Biochemist: The binder covers a mostly helical surface, with adjoining loops, on a bacterial HigB family toxin from a type II toxin-antitoxin system.

The target sequence: MHIISWAKIRDFVDQHPTSLGSMRTWFDCLESRMYKDFNDLRTIFPSVDRVRLKSGQDRYVFNVAGNNYRIICGIHFNRGKVYIRFVLTHAEYDKGAWKHE

The starting binder, an 86-residue minibinder: SELEKEIEKLFKEIDYEIKQFEAALKKKGLFKSQPLVEVFKKVLKKYFREYKRIKKKSKEKLKKLKKQLEGFKEHFEEKERQILNN

Folding the sequences together gives this model.
Amino acid sequence: MHIISWAKIRDFVDQHPTSLGSMRTWFDCLESRMYKDFNDLRTIFPSVDRVRLKSGQDRYVFNVAGNNYRIICGIHFNRGKVYIRFVLTHAEYDKGAWKHE
Amino acid sequence: SELEKEIEKLFKEIDYEIKQFEAALKKKGLFKSQPLVEVFKKVLKKYFREYKRIKKKSKEKLKKLKKQLEGFKEHFEEKERQILNN
Repeated sequence: MHIISWAKIRDFVDQHPTSLGSMRTWFDCLESRMYKDFNDLRTIFPSVDRVRLKSGQDRYVFNVAGNNYRIICGIHFNRGKVYIRFVLTHAEYDKGAWKHE
Repeated sequence: SELEKEIEKLFKEIDYEIKQFEAALKKKGLFKSQPLVEVFKKVLKKYFREYKRIKKKSKEKLKKLKKQLEGFKEHFEEKERQILNN
């Protein structure tokens, strides 16, 4: 998949330096191949969730470093594009602000 | 150097663990999880190529690679537990 972009990961890692190894692993695993649909994505990321926003858009929520971090993406499987919307701690994710944009 | 020996030990440990995971998948008939093995092998090979490119005395680059391999190993073991314990 083509991931847009590492910059959001880098900005999070600058504030959470111990997250670098797990974040890069997630990025490299997702970048390493194309995924055709959500079921194919779950073969590599078993804990990924799909959440429908009120807008009707789907968001994909990845766990990174167990439950420590969440990465929230828009994914266009037919174009092979992944758009990183948010990179959050577990606590930030639970507040739910990411659901509004 | 001692850091290079630690890194090479990590590559061997991770390679062995991936092979054991693949064998366990076959034994349990979990063939739908085989693509995960292929992804882990591909990513490990990427990191080994990066290791080969680092000048032997670039201690900072070696430390960063060691930390990345430790993170990769932890991620792999988490996924292994999720798949084999379910």

How do they meet?

Structural biologist: The binder's second helix lies against target D28, C29, S32 and I44, and its third against target G21, T25, P46 and G66. Both reach target R24. Every structure here is computed, and every verdict on binding is a prediction, not a measurement.

Biochemist: The first candidate changes the binder's F to H at position 72, where the ring rests on target T25. Might it be expected to bind more poorly?

Structural biologist: Yes, poorer binding is expected, and no reliable pose emerges. Histidine is smaller and more polar, so it probably covers that threonine less well.

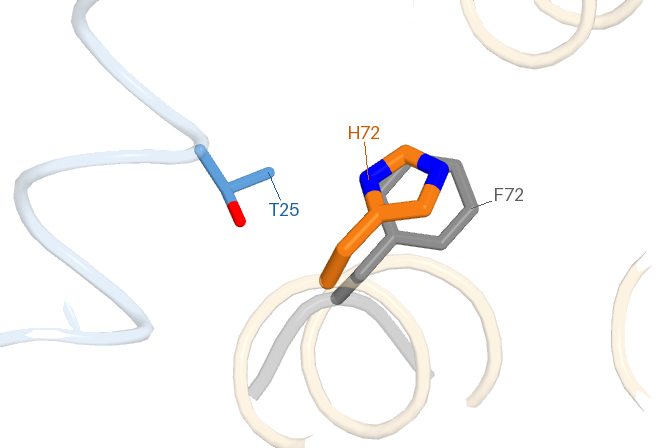
F to H at position 72 beside target T25, with the old side chain gray, the new one orange and target residues blue. Dashes in these pictures mark polar contacts in a single prediction; the discussion ignores those that don't recur across predictions.

Biochemist: Next come K to Q at position 32 and P to K at position 35. The lysine grazes target T43, and the proline target R33 and I44. Can this out-bind the running best?

Structural biologist: No, it is predicted to fall short. Q32 makes no lasting contact, while K35 forms a salt bridge with target D40 but sits near target R33. That repulsion may contribute, though the substitutions aren't separated.

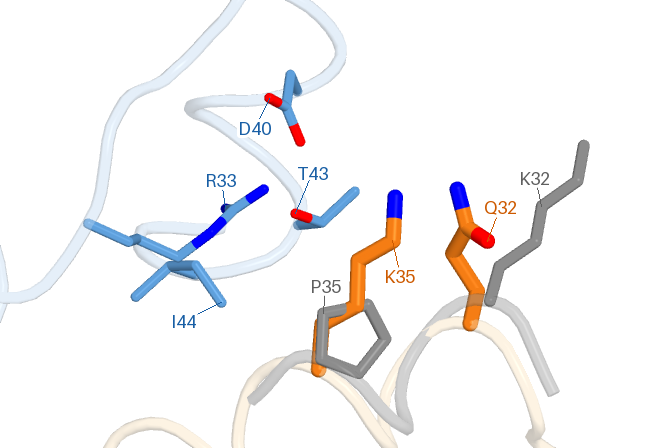
The substitutions at positions 32 and 35, with target R33, D40, T43 and I44.

Biochemist: Take K to A at position 46 with K to E at position 79. K46 pairs with target D28, close to target R24; K79 leans on target P46. Would this outcompete the running best?

Structural biologist: No, plausibly it would lose badly, and the model cannot place it with confidence. Alanine cannot keep the salt bridge, but this pair alone doesn't show which change matters.

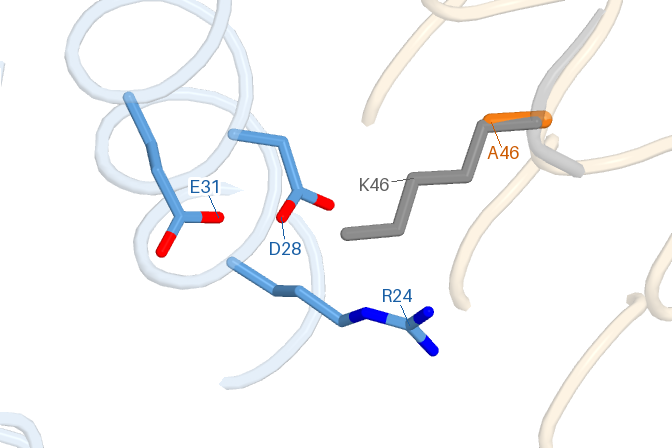
K to A at position 46, laid onto the earlier design's pose, with target R24, D28 and E31.

Biochemist: What's the binding outcome of K to E at position 79 alone, replacing that lysine on target P46?

Structural biologist: A predicted improvement, so it becomes the running best. The contacts don't explain it: E79 has no steady partner, binder F40 leaves target C29, and binder E78 loses its hydrogen bond to target G66. It does implicate removing K46 in the previous loss.

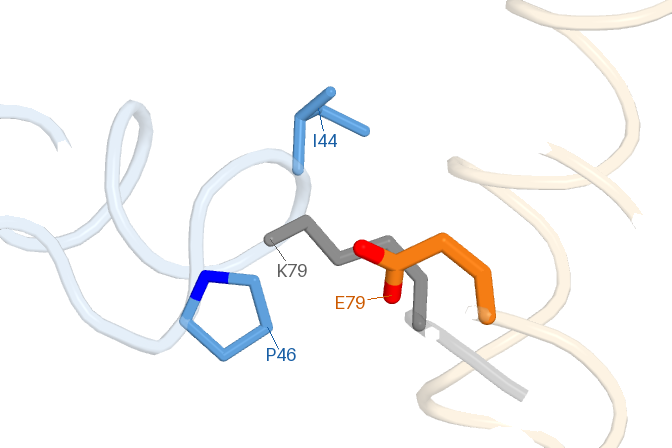
K to E at position 79, with target I44 and P46.

Biochemist: Binder Q68 hydrogen-bonds to target T25 and the G21 backbone, and lies against target R24. Would you expect Q to D at position 68 to destabilise the complex?

Structural biologist: Yes, it is likely destabilised severely, with no trustworthy pose. Aspartate is shorter and cannot donate hydrogen bonds, so it probably cannot reproduce those links.

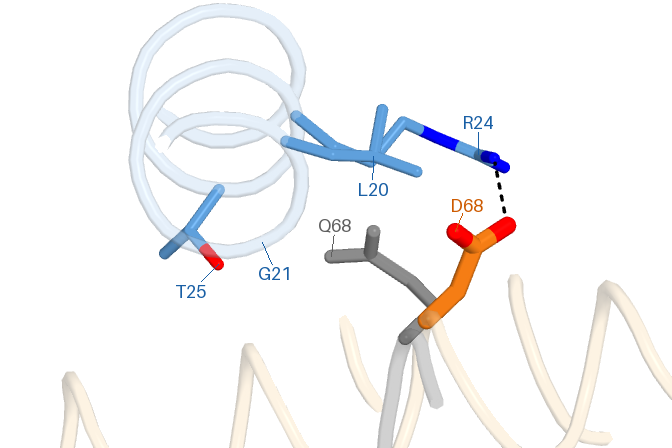
Q to D at position 68, with target L20, G21, R24 and T25.

Biochemist: Now V to F at position 39 and K to Q at position 42. The valine nestles among target C29, R33 and I44; the lysine touches target S32. Might binding be poorer?

Structural biologist: Yes, far poorer binding is expected, and the placement is uncertain. Phenylalanine may overfill the valine's niche, though losing the lysine could also matter.

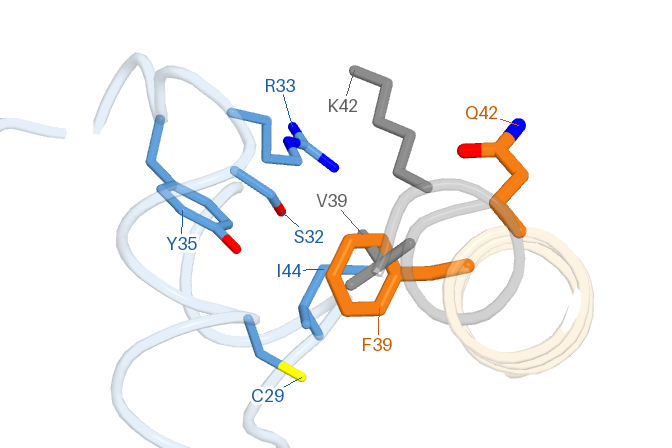
The substitutions at positions 39 and 42, with target C29, S32, R33, Y35 and I44.

Biochemist: In the running best, K46 bridges to target D28 and E31, while Y47 presses on and hydrogen-bonds to that same D28. Can K to R at position 46 with Y to L at position 47 out-bind it?

Structural biologist: No, it falls far short in the prediction, without a dependable pose. Arginine keeps the charge but changes the shape, and leucine lacks the hydroxyl. Either could upset the arrangement around target D28.

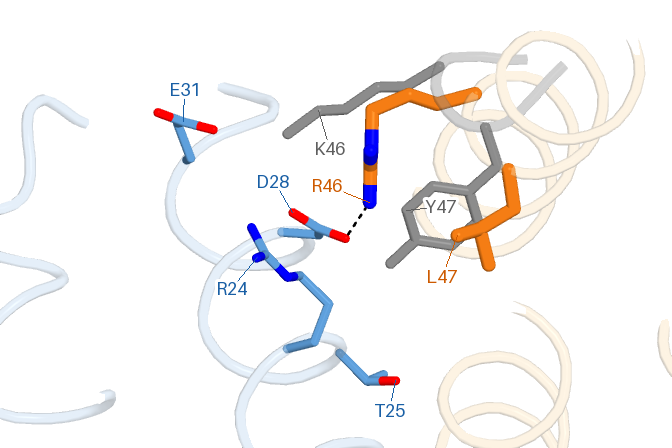
The substitutions at positions 46 and 47, with target R24, T25, D28 and E31.

Biochemist: Would F to E at position 72, replacing the ring on target T25, outcompete the running best?

Structural biologist: No, plausibly it would lose heavily, and no convincing pose is found. Together with the histidine result, this suggests the site wants a large nonpolar side chain.

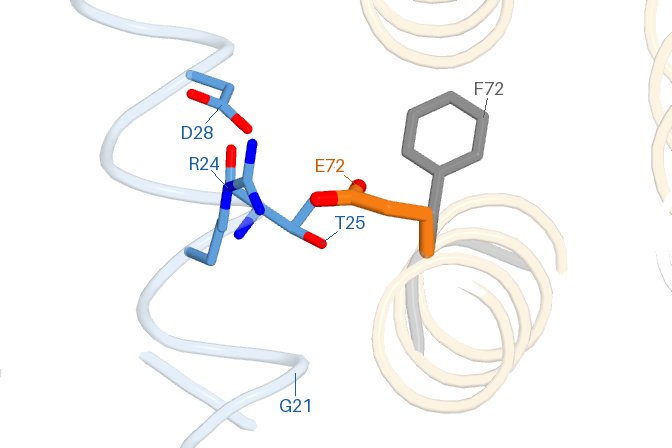
F to E at position 72, laid onto the earlier design's pose, with target G21, R24, T25 and D28.

Biochemist: What's the outcome of Q to N at position 68, where glutamine links target G21, R24 and T25?

Structural biologist: A predicted reduction in binding. N68 still touches target R24, but the hydrogen bonds go, as does binder E50's salt bridge to that arginine. Like aspartate, asparagine seems too short.

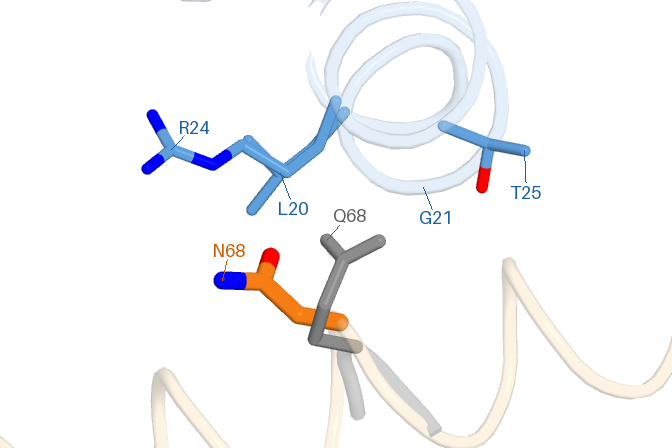
Q to N at position 68, with target L20, G21, R24 and T25.

Biochemist: Would you expect V to I at position 39, amid target C29, R33 and I44, to destabilise the complex?

Structural biologist: Yes, it is likely destabilised. Isoleucine touches the same residues, so the contacts offer no explanation. A tight space is one possibility, consistent with the phenylalanine candidate.

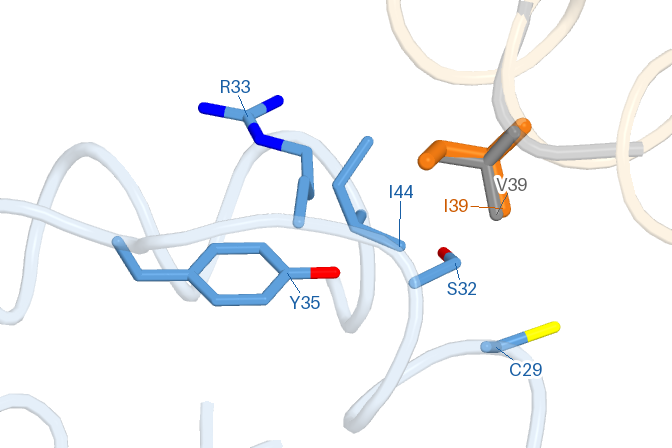
V to I at position 39, with target C29, S32, R33, Y35 and I44.

Biochemist: Suppose Q to N at position 68 comes with H to F at position 75. The glutamine bonds to target G21 and T25, and the histidine rests on that threonine. Might this bind more poorly?

Structural biologist: Yes, weaker binding is expected. F75 stays on target T25, and binder F72 gains a backbone hydrogen bond to it. But position 68's hydrogen bonds and binder E50's salt bridge vanish again, which probably accounts for the loss.

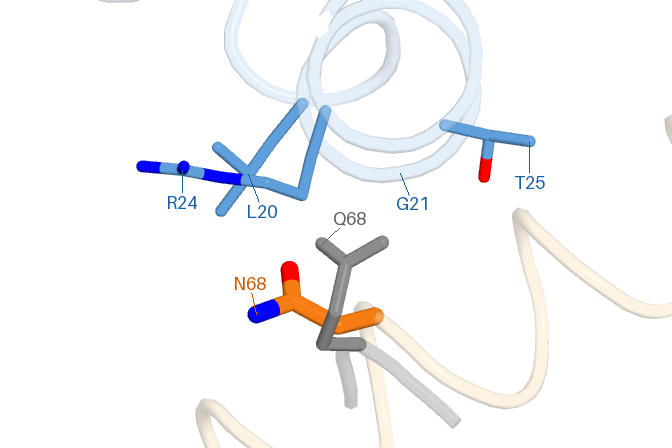
Q to N at position 68 in this paired candidate, with target L20, G21, R24 and T25.

Biochemist: Next are V to A at position 43 and E to M at position 50. V43 sits against target D28 and C29, and E50 pairs with target R24. Can this out-bind the running best?

Structural biologist: No, it is predicted to fall well short, and its pose is unresolved. Alanine may leave a gap and methionine cannot form the salt bridge; I can't divide the effect between them.

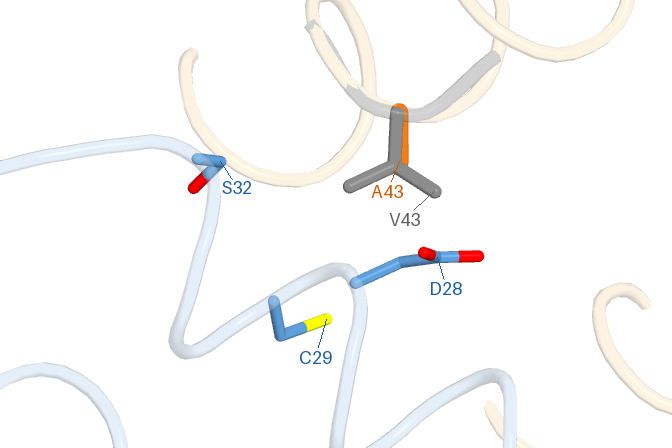
V to A at position 43, laid onto the earlier design's pose, with target D28, C29 and S32.

Biochemist: Consider K to A at position 67 with H to F at position 75. K67 has no regular target partner, and H75 lies on target T25. Would this outcompete the running best?

Structural biologist: Yes, plausibly by a wide margin, and both substitutions carry forward. A67 stays clear of the target, while F75 covers target T25 and W26. Binder F40, E78 and E79 now engage target C29, G66 and P46, respectively. Better nonpolar packing is a reasonable guess, but alanine might also steady the helix, and neither change appears alone.

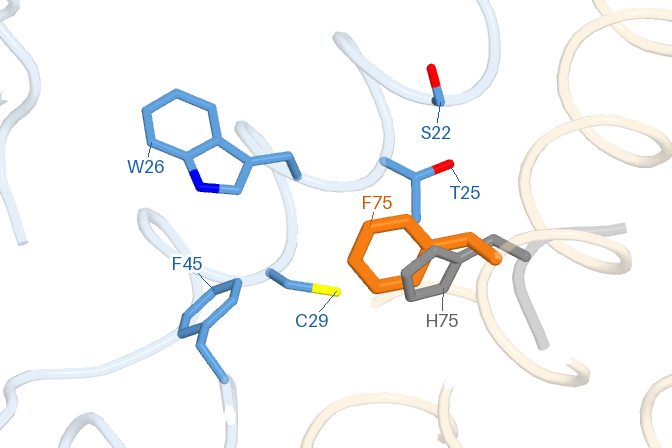
H to F at position 75, with target S22, T25, W26, C29 and F45.

Biochemist: What's the outcome of E to L at position 50, the salt-bridge partner of target R24?

Structural biologist: A reduction in predicted binding. Leucine finds no stable contact, so the charge pair appears to be worth keeping.

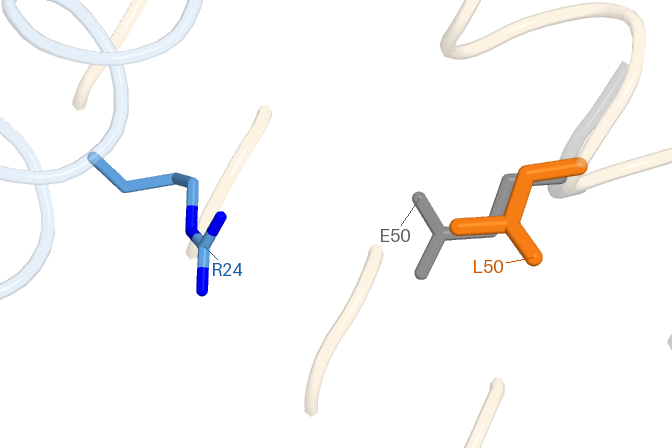
E to L at position 50, with target R24.

Biochemist: Now E to S at position 79 and Q to I at position 82. E79 lies against target P46, and Q82 just brushes target P46 and S47. Would you expect these to destabilise the complex?

Structural biologist: No, stability likely stays about the same, so the running best stands. S79 lets go while I82 settles on target P46. Binder F75 gains target C29 and F45, and F72 bonds through its backbone to target T25, but binder Q68's hydrogen bonds and F40's contact disappear. Gains and losses may cancel.

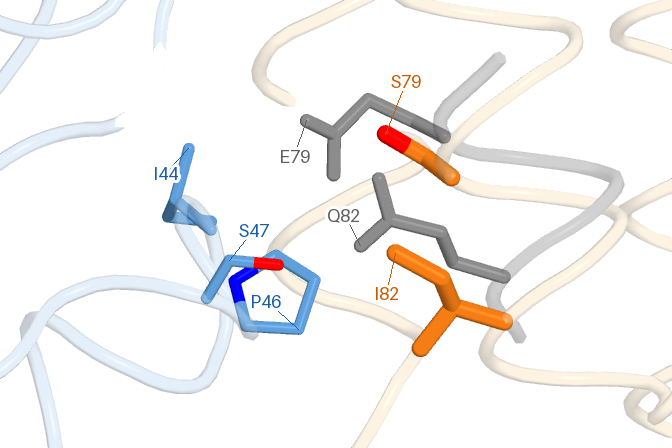
The substitutions at positions 79 and 82, with target I44, P46 and S47.

Biochemist: Take E to F at position 50 and E to Q at position 78. E50 pairs with target R24, and E78 hydrogen-bonds to the target's G66 backbone. Might binding be poorer?

Structural biologist: Yes, it is expected to be poorer. Q78 keeps the bond and adds contact with target A65, but F50 finds no partner and binder I83 slips off target P46. The missing salt bridge is a likely contributor, as with leucine.

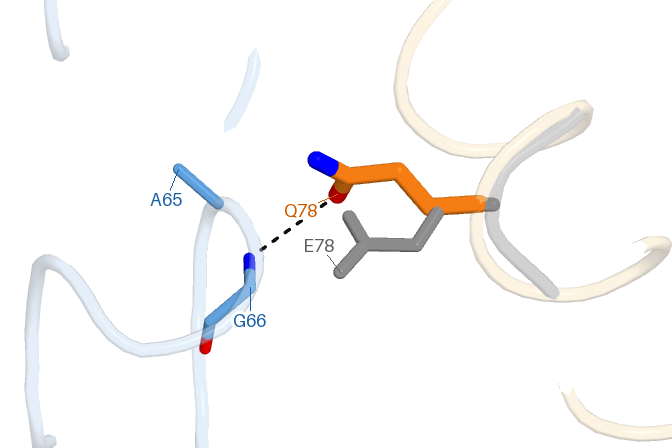
E to Q at position 78, with target A65 and G66.

Biochemist: Which design comes out best overall?

Structural biologist: The one combining K to A at position 67, H to F at position 75 and K to E at position 79. It is predicted to bind far better than the start, with a confidently modelled interface.

Its sequence: SELEKEIEKLFKEIDYEIKQFEAALKKKGLFKSQPLVEVFKKVLKKYFREYKRIKKKSKEKLKKLKAQLEGFKEFFEEEERQILNN

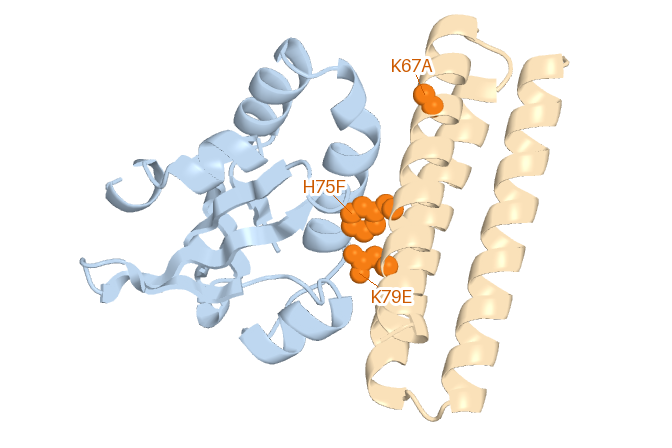
The final complex, with the target pale blue, the binder pale orange and side chains differing from the start as orange spheres.

Biochemist: So what does this target want from a binder?

Structural biologist: The predictions favor nonpolar packing flanked by well-placed polar groups. On the binder's third helix, that means phenylalanine at 72 over target T25, and glutamine at 68, long enough to bond with target G21 and T25. Phenylalanine at 75, reaching target W26, is favored together with alanine at 67. Glutamate beats lysine at 79, though that end of the helix tolerates some change.

On the second helix, they favor a compact valine at 39, lysine at 46 for target D28 and E31, and glutamate at 50 for target R24. Binder K42, V43 and Y47 also line the interface, but are only ever changed in pairs with other positions.

They argue against polar replacements at 72, shorter side chains at 68, extra bulk at 39, and trading away the salt bridges at 46 and 50.